Researcher: The target is an archaeal ribonuclease P protein component 4: MRDKEIKELAMERFRNLLDMASPVFSRDPERARRYVEIALNIAEKVNLRPPSIEKLWICKRCLTPIIPGKTGRVRIRPEHGSKLVITCLECGGIKRIPLSKRKINK

The starting design is a 70-residue minibinder: DLIEKYANKFIEFEEENRDNLSLSSVREFSKNMIREIMAEEGLSRDEKMDIIAELEYTIIILLVAFQKSQ

Backbone model:
């Protein structure tokens, strides 16, 4: 298989694992975190660059899948140039992403 | 056990399809693998999902190794 095909499969598996993790978290957090860990290991192995949007839903600190209103709080802060602020409610980790139009511009 | 079984089946699959290994053929292998795992007796749904998750990683590792050997 070509490198492009392996990366396409890896992205598919990455997304699938995140989709598996979210519904499990409430009843078995460690199982959900293991799925997130496996997804990140796949991405690292093939040097995958997951889209920023998909990475937003992973707490890098504790590997919790971020579910707005449940495991994570999402806010837009207009101060300092309008930032997306994601707080992991499981560990208190905070991610701040500038709302930049550069990734949207084409 | 199941992880080793399907890892070995994937290695055999690659050997038999050396020049025809493609995204679609690996997807089909994985679909059949998942169907067989979900049909396993004596395993909970969570255990089946754990095995599937580990095997999806294992297949990526094997694909990278096969690519390097070619």
């Amino acid at each position: 298989m070509r490198d492009k095909e392996i990366k396409e499969l890896a992205m598919e598996r990455f997304r699938n694992l995140l989709d598996m993790a979210s519904p499990v978290f409430s009843r078995d957090p460690e199982r959900a975190r293991r799925y997130v860990e496996i997804a990140l290991n796949i991405a690292e192995k093939v040097n995958l660059r997951p889209p920023s949007i998909e990475k937003l839903w992973i707490c890098k600190r504790c590997l919790t899948p971020i579910i707005p209103g449940k495991t994570g709080r999402v806010r837009i802060r207009p101060e300092h140039g309008s930032k997306l602020v994601i707080t992991c409610l499981e560990c208190g980790g905070i991610k701040r992403i500038p709302l930049s139009k550069r990734k949207i511009n084409k | 056990d199941l992880i080793e079984k399907y890892a070995n089946k994937f290695i055999e699959f690659e050997e038999e399809n050396r020049d025809n290994l493609s995204l679609s053929s690996v997807r089909e292998f994985s679909k059949n693998m998942i169907r067989e795992i979900m049909a396993e007796e004596g395993l909970s749904r969570d255990e089946k999902m754990d095995i599937i998750a580990e095997l999806e990683y294992t297949i990526i590792i094997l694909l990278v190794a096969f690519q390097k050997s070619q």

Where do they meet?

Modeller: The binder's second and third helices lie against a mostly helical face of the target, from Met1 to Val46, where hydrophobic residues mingle with charged ones. Every structure and binding verdict here comes from computation, not experiment.

Researcher: True or false: with E47W, D50I and E56D, predicted binding falls below that of the starting design.

Modeller: True. On the binder's third helix, Ile50 rests against target Arg34 and Tyr35, giving up the aspartate's salt bridge to Arg31 and hydrogen bond to Tyr35. That may be the cost, since Trp47 stays peripheral and Asp56 still pairs with target Arg13. The start remains the current lead.

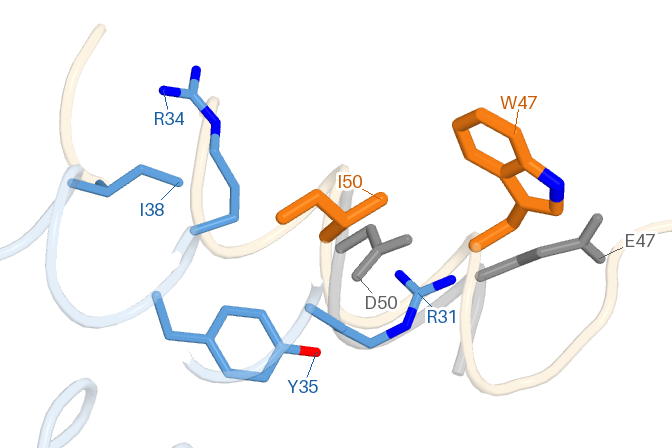
D50I and E47W near target Arg31, Arg34 and Tyr35, with old side chains gray, new ones orange and target residues blue. Throughout, dashed lines are the polar contacts of just the one model drawn; the text counts only contacts that most of the models share.

Researcher: Is the design with L21R, D46L and Y57F predicted to bind more strongly?

Modeller: No, more weakly. Binder Leu46 touches target Val24 and Arg31 but cannot pair with Arg27 and Arg31 as the aspartate does, a plausible cause. Binder Arg21, in a loop, and Phe57 keep their predecessors' contacts.

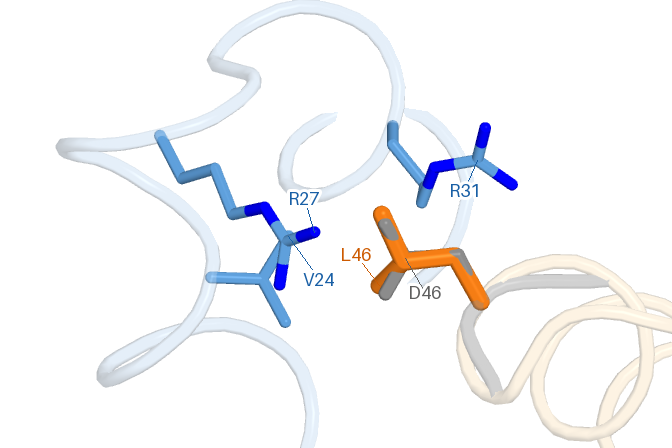
D46L beside target Val24, Arg27 and Arg31.

Researcher: Is binding gained or reduced with L21F, V26W and E54I?

Modeller: Sharply reduced in the prediction, with no reliable placement of the binder. In the current lead, Leu21 and Val26 touch target Met1, and Glu54 pairs with target Arg34. Added bulk or the lost charge could be responsible.

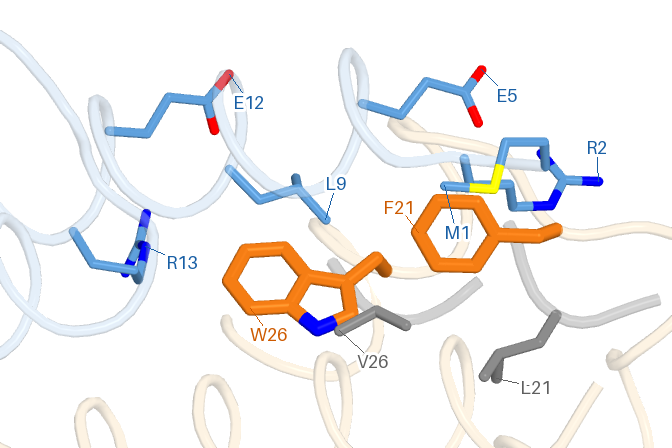
V26W and L21F near target Met1, Glu5 and Leu9.

Researcher: Do L23Q, D46Y and D50G impair binding?

Modeller: Yes, severely, and the modelled pose becomes uncertain. The edits remove the binder's Leu23, which lies against target Met1, Glu5, Glu8 and Leu9, and the aspartates facing target Arg31. Their separate effects are unknown.

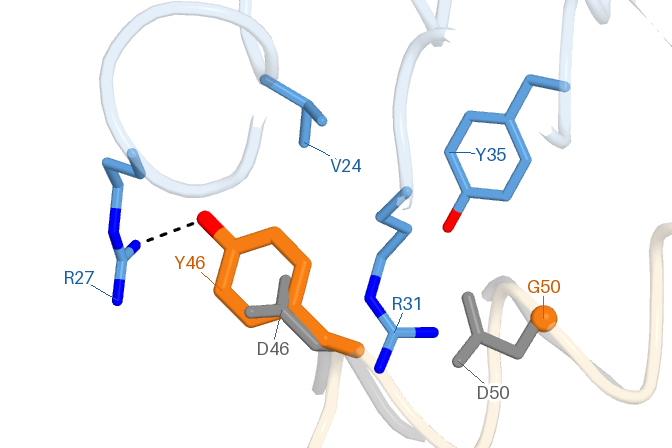
D46Y and D50G near target Arg27, Arg31 and Tyr35.

Researcher: True or false: D50G, A53F and Y57V weaken predicted binding.

Modeller: True. Binder Phe53 reaches beyond target Tyr35 to Leu17 and Met20, but Val57 loses target Asn41. Gly50 gives up its polar contacts, and binder Asp46 also loses its salt bridge to target Arg31. Any of these could contribute.

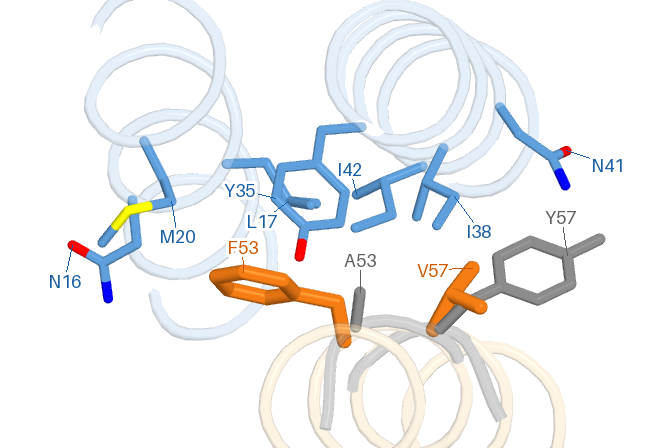
A53F and Y57V among target Leu17, Met20, Tyr35 and Asn41.

Researcher: Is the V26L design predicted to bind more strongly?

Modeller: No, more weakly. On the binder's second helix, Leu26 adds target Leu9 to the valine's contact with Met1. However, binder Leu63 loses target Met1 and Ile6, and Asp46 loses a backbone hydrogen bond to target Arg31. The larger side chain may nudge the helices out of position.

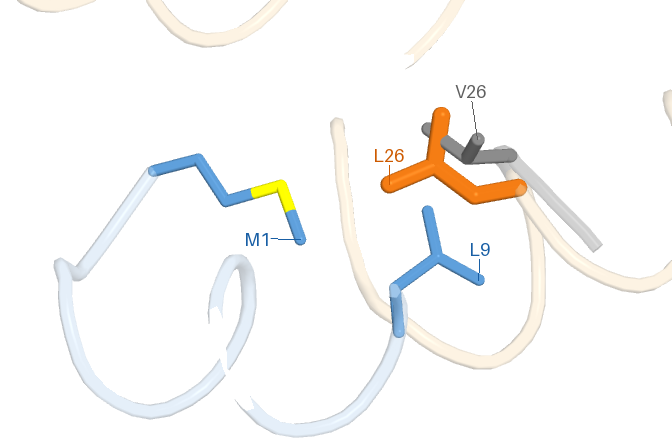
V26L beside target Met1 and Leu9.

Researcher: Is binding gained or reduced with N8S, D19K and Q67L?

Modeller: Gained, by prediction, and this becomes the current lead with all three edits. Near the binder's C-terminus, Leu67 touches target Met1 as well as the glutamine's partner, Ile6. A hydrophobic side chain suits those neighbours. Binder positions 8 and 19 make no lasting contact before or after, though they could contribute indirectly.

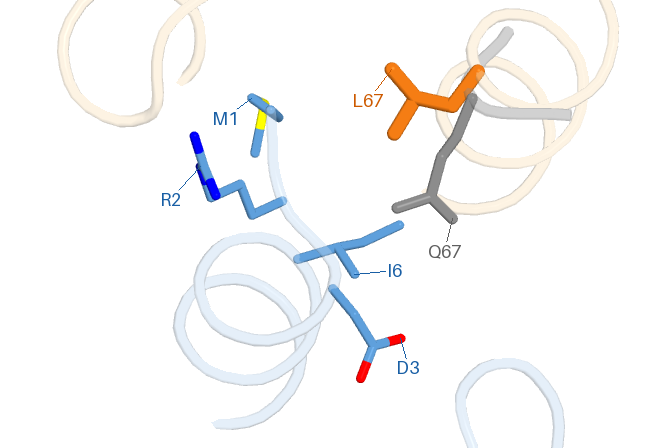
Q67L near target Met1 and Ile6.

Researcher: Does I61D impair binding?

Modeller: No, it improves predicted binding. The binder's Ile61, on the third helix, only rests against target Lys45. Aspartate keeps that contact and adds a salt bridge, which probably outweighs binder Tyr57 losing target Ile38. Asp61 joins the current lead.

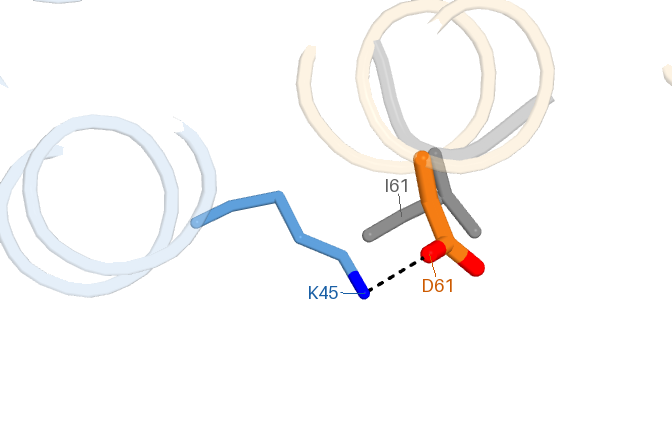
I61D beside target Lys45.

Researcher: True or false: S30E, A53I and T58I leave predicted binding below the current lead's.

Modeller: True. Binder Glu30 turns a hydrogen bond with target Arg13 into a salt bridge, Ile53 spreads onto target Leu17, Met20 and Ile38, and Ile58 stays out of contact. Meanwhile, binder Asp50 loses its hydrogen bond to target Tyr35, and Asp50 replaces Glu54 as the partner of target Arg34.

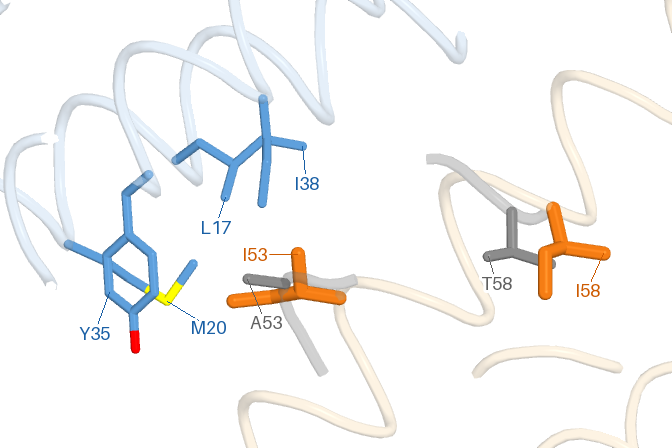
A53I and T58I, with target Leu17, Met20, Tyr35 and Ile38.

Researcher: Is A53I alone predicted to strengthen binding?

Modeller: No, it weakens it. Ile53 makes the same added contacts, but binder Glu56 trades its salt bridge with target Arg13 for a backbone hydrogen bond, and Asp61 packs less closely against target Lys45. With the phenylalanine result, this suggests that alanine's small size lets the helix settle against target Tyr35.

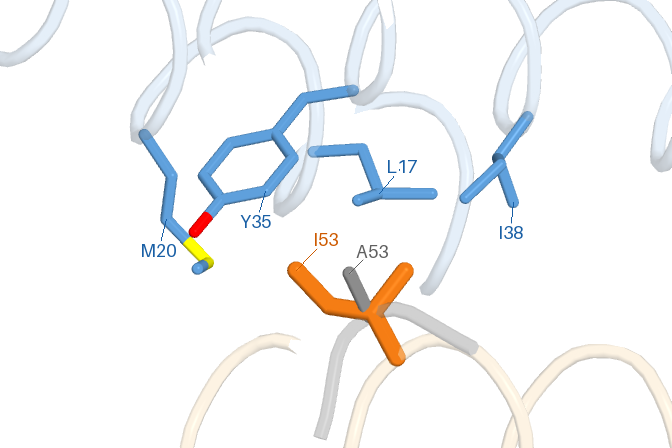
A53I among target Leu17, Met20, Tyr35 and Ile38.

Researcher: Is binding gained or reduced with R18K, S30E and I34K?

Modeller: Neither; the prediction is about the same, so the current lead stays. Binder Glu30 again pairs with target Arg13, Lys34 only brushes target Asn16, and Lys18 sits away from the interface. The added salt bridge brings no evident benefit, perhaps because binder Glu56 already serves that arginine.

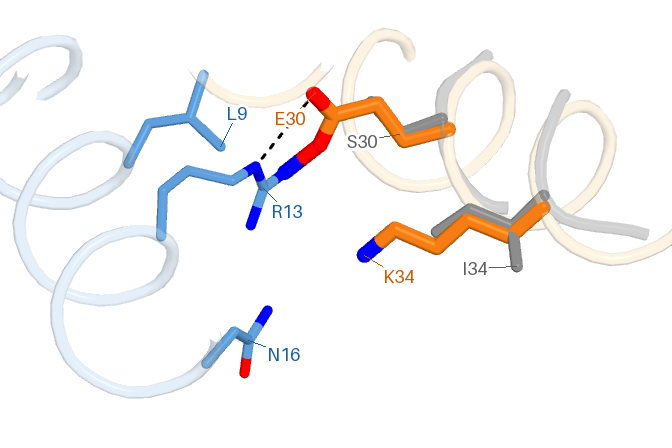
S30E and I34K near target Arg13 and Asn16.

Researcher: Do L23K, R27L and E56S impair binding?

Modeller: No, predicted binding is about level, and the edits are not kept. Binder Leu27 touches target Leu9 but gives up the arginine's salt bridges to Glu8 and Glu12. Lys23 may compensate, pairing with target Glu8 and making a backbone hydrogen bond to Glu5. Binder Ser56 merely grazes target Arg13, so the salt bridge there seems dispensable in this setting.

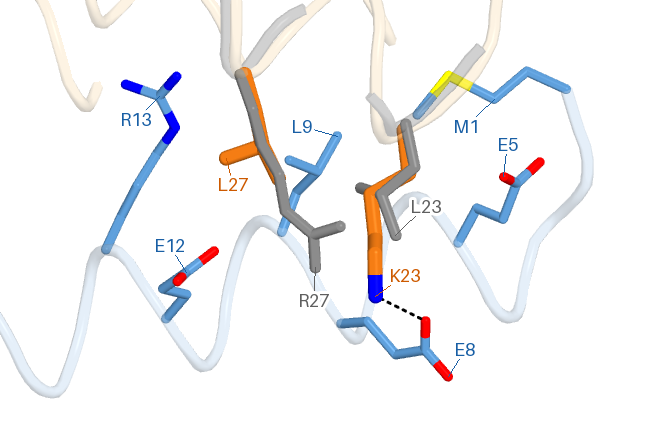
L23K and R27L near target Glu5, Glu8, Leu9 and Glu12.

Researcher: True or false: V26K, E54K and E56M lower predicted binding.

Modeller: True, drastically, and no dependable pose emerges. The edits put a charge where binder Val26 meets target Leu9, reverse the charge facing target Arg34, and remove the acid facing target Arg13. Each is a plausible liability.

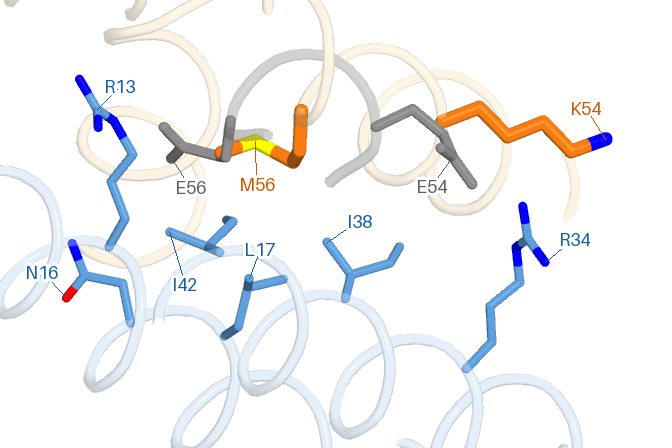
E56M and E54K near target Arg13, Leu17 and Arg34.

Researcher: Is the design with M49E, Y57K and D61F predicted to bind more strongly?

Modeller: No, far more weakly. Binder Phe61 still touches target Lys45 but has no charge to pair with it. Lys57 puts a positive charge against target Ile38 and Ile42, losing the tyrosine's contacts with Asn41 and Lys45. Binder Glu49 keeps target Met20, while Glu56 loses its salt bridge to target Arg13.

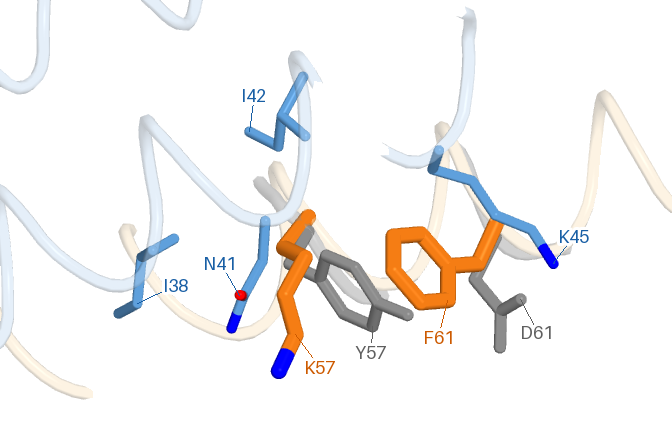
Y57K and D61F near target Ile38, Ile42 and Lys45.

Researcher: Is binding gained or reduced with E56I?

Modeller: Greatly reduced in the prediction, which cannot place the binder with confidence. The glutamate's salt bridge to target Arg13 is gone, but the serine design manages without it. The likelier problem is a bulky hydrophobic side chain beside that arginine, which also fits the methionine result.

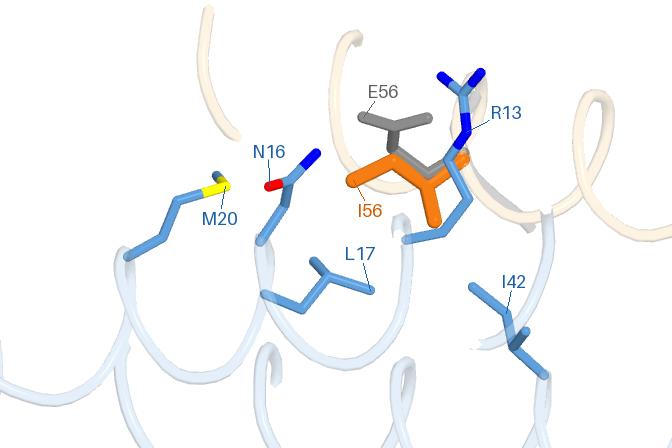
E56I laid onto the current lead's pose, near target Arg13, Leu17 and Ile42.

Researcher: Do R27Q, E54Q and Y57F impair binding?

Modeller: No, predicted binding holds about steady, and the current lead stands. Binder Gln27 offers target Glu12 a hydrogen bond in place of the arginine's salt bridges, Gln54 lets go of target Arg34, and Phe57 keeps target Asn41 and Ile42. Small gains, such as binder Ile60 reaching target Lys45, may offset the losses.

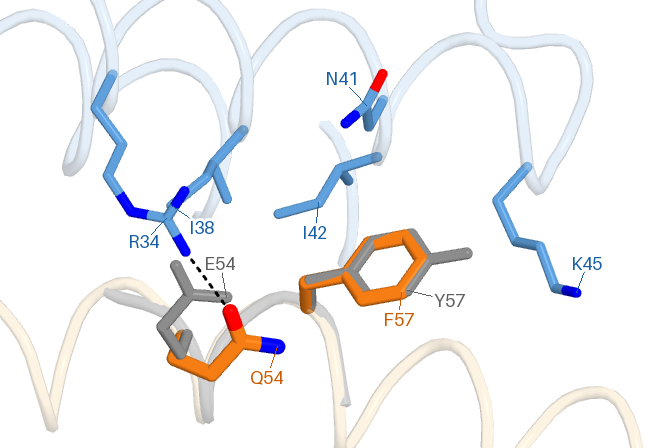
Y57F and E54Q near target Arg34, Asn41 and Ile42.

Researcher: True or false: M49E alone weakens predicted binding.

Modeller: False; it is comparable, and the edit is not kept. Binder Glu49 retains target Met20, touches Tyr35 and pairs with Arg27, while binder Asp46 loses its salt bridge to target Arg31, perhaps an even trade. This points to positions 57 and 61 for the earlier drop involving M49E.

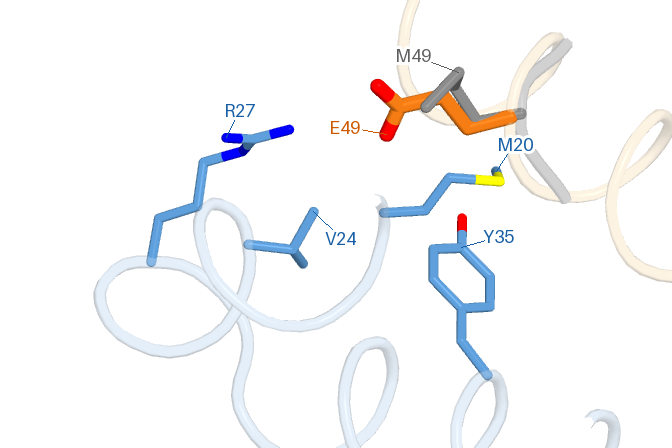
M49E near target Met20, Arg27 and Tyr35.

Researcher: Is the M49F design predicted to bind more strongly?

Modeller: No, it appears comparable. Binder Phe49 rests on target Met20 just as methionine does, so this position seems to accept quite different side chains.

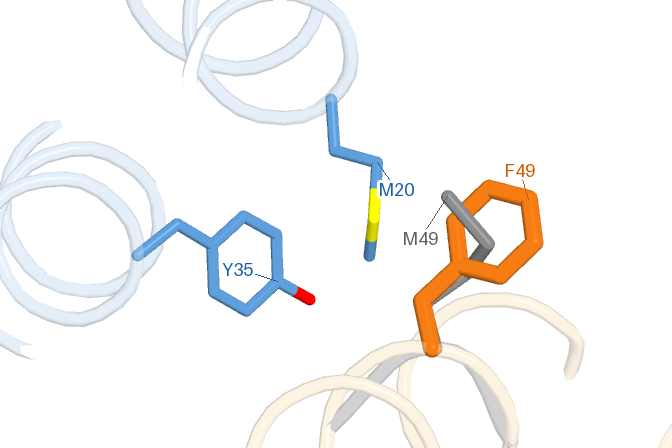
M49F beside target Met20 and Tyr35.

Researcher: Which design comes out best overall?

Modeller: The one carrying N8S, D19K, Q67L and I61D, with a confidently modelled interface and stronger predicted binding than the start: DLIEKYASKFIEFEEENRKNLSLSSVREFSKNMIREIMAEEGLSRDEKMDIIAELEYTIIDLLVAFLKSQ

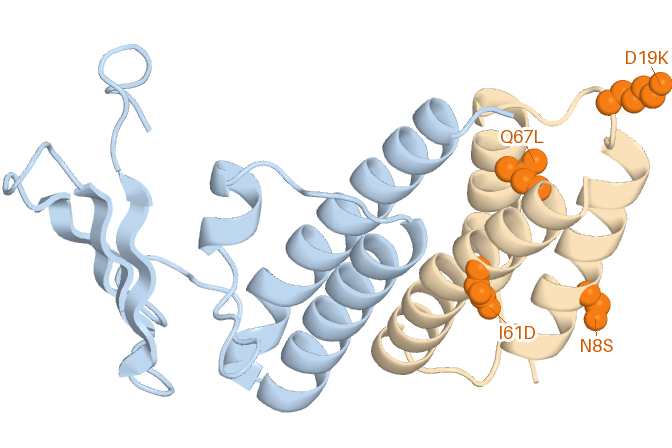
The final complex, with the target pale blue, the binder pale orange and side chains that differ from the start as orange spheres.

Researcher: What does this target want from a binder?

Modeller: The predictions favor a third helix with acids facing the target's basic residues. The clearest case is binder Asp61 at target Lys45. Asp46 and Asp50 near target Arg31 also look worth keeping, though they change only alongside other edits. Between the charges, the predictions favor a small Ala53 against target Tyr35 and an aromatic at binder position 57 against target Asn41 and Ile42. Binder Ile60 and Val26 cover target Leu9, and Leu67 suits target Met1 and Ile6.

Binder position 49 is permissive, and the salt bridges from binder Arg27, Glu54 and Glu56 can be given up in some combinations. The predictions argue against enlarging binder positions 26 or 53, even when that adds contacts, and against a bulky hydrophobic residue at position 56, where glutamate or a small polar side chain better suits target Arg13.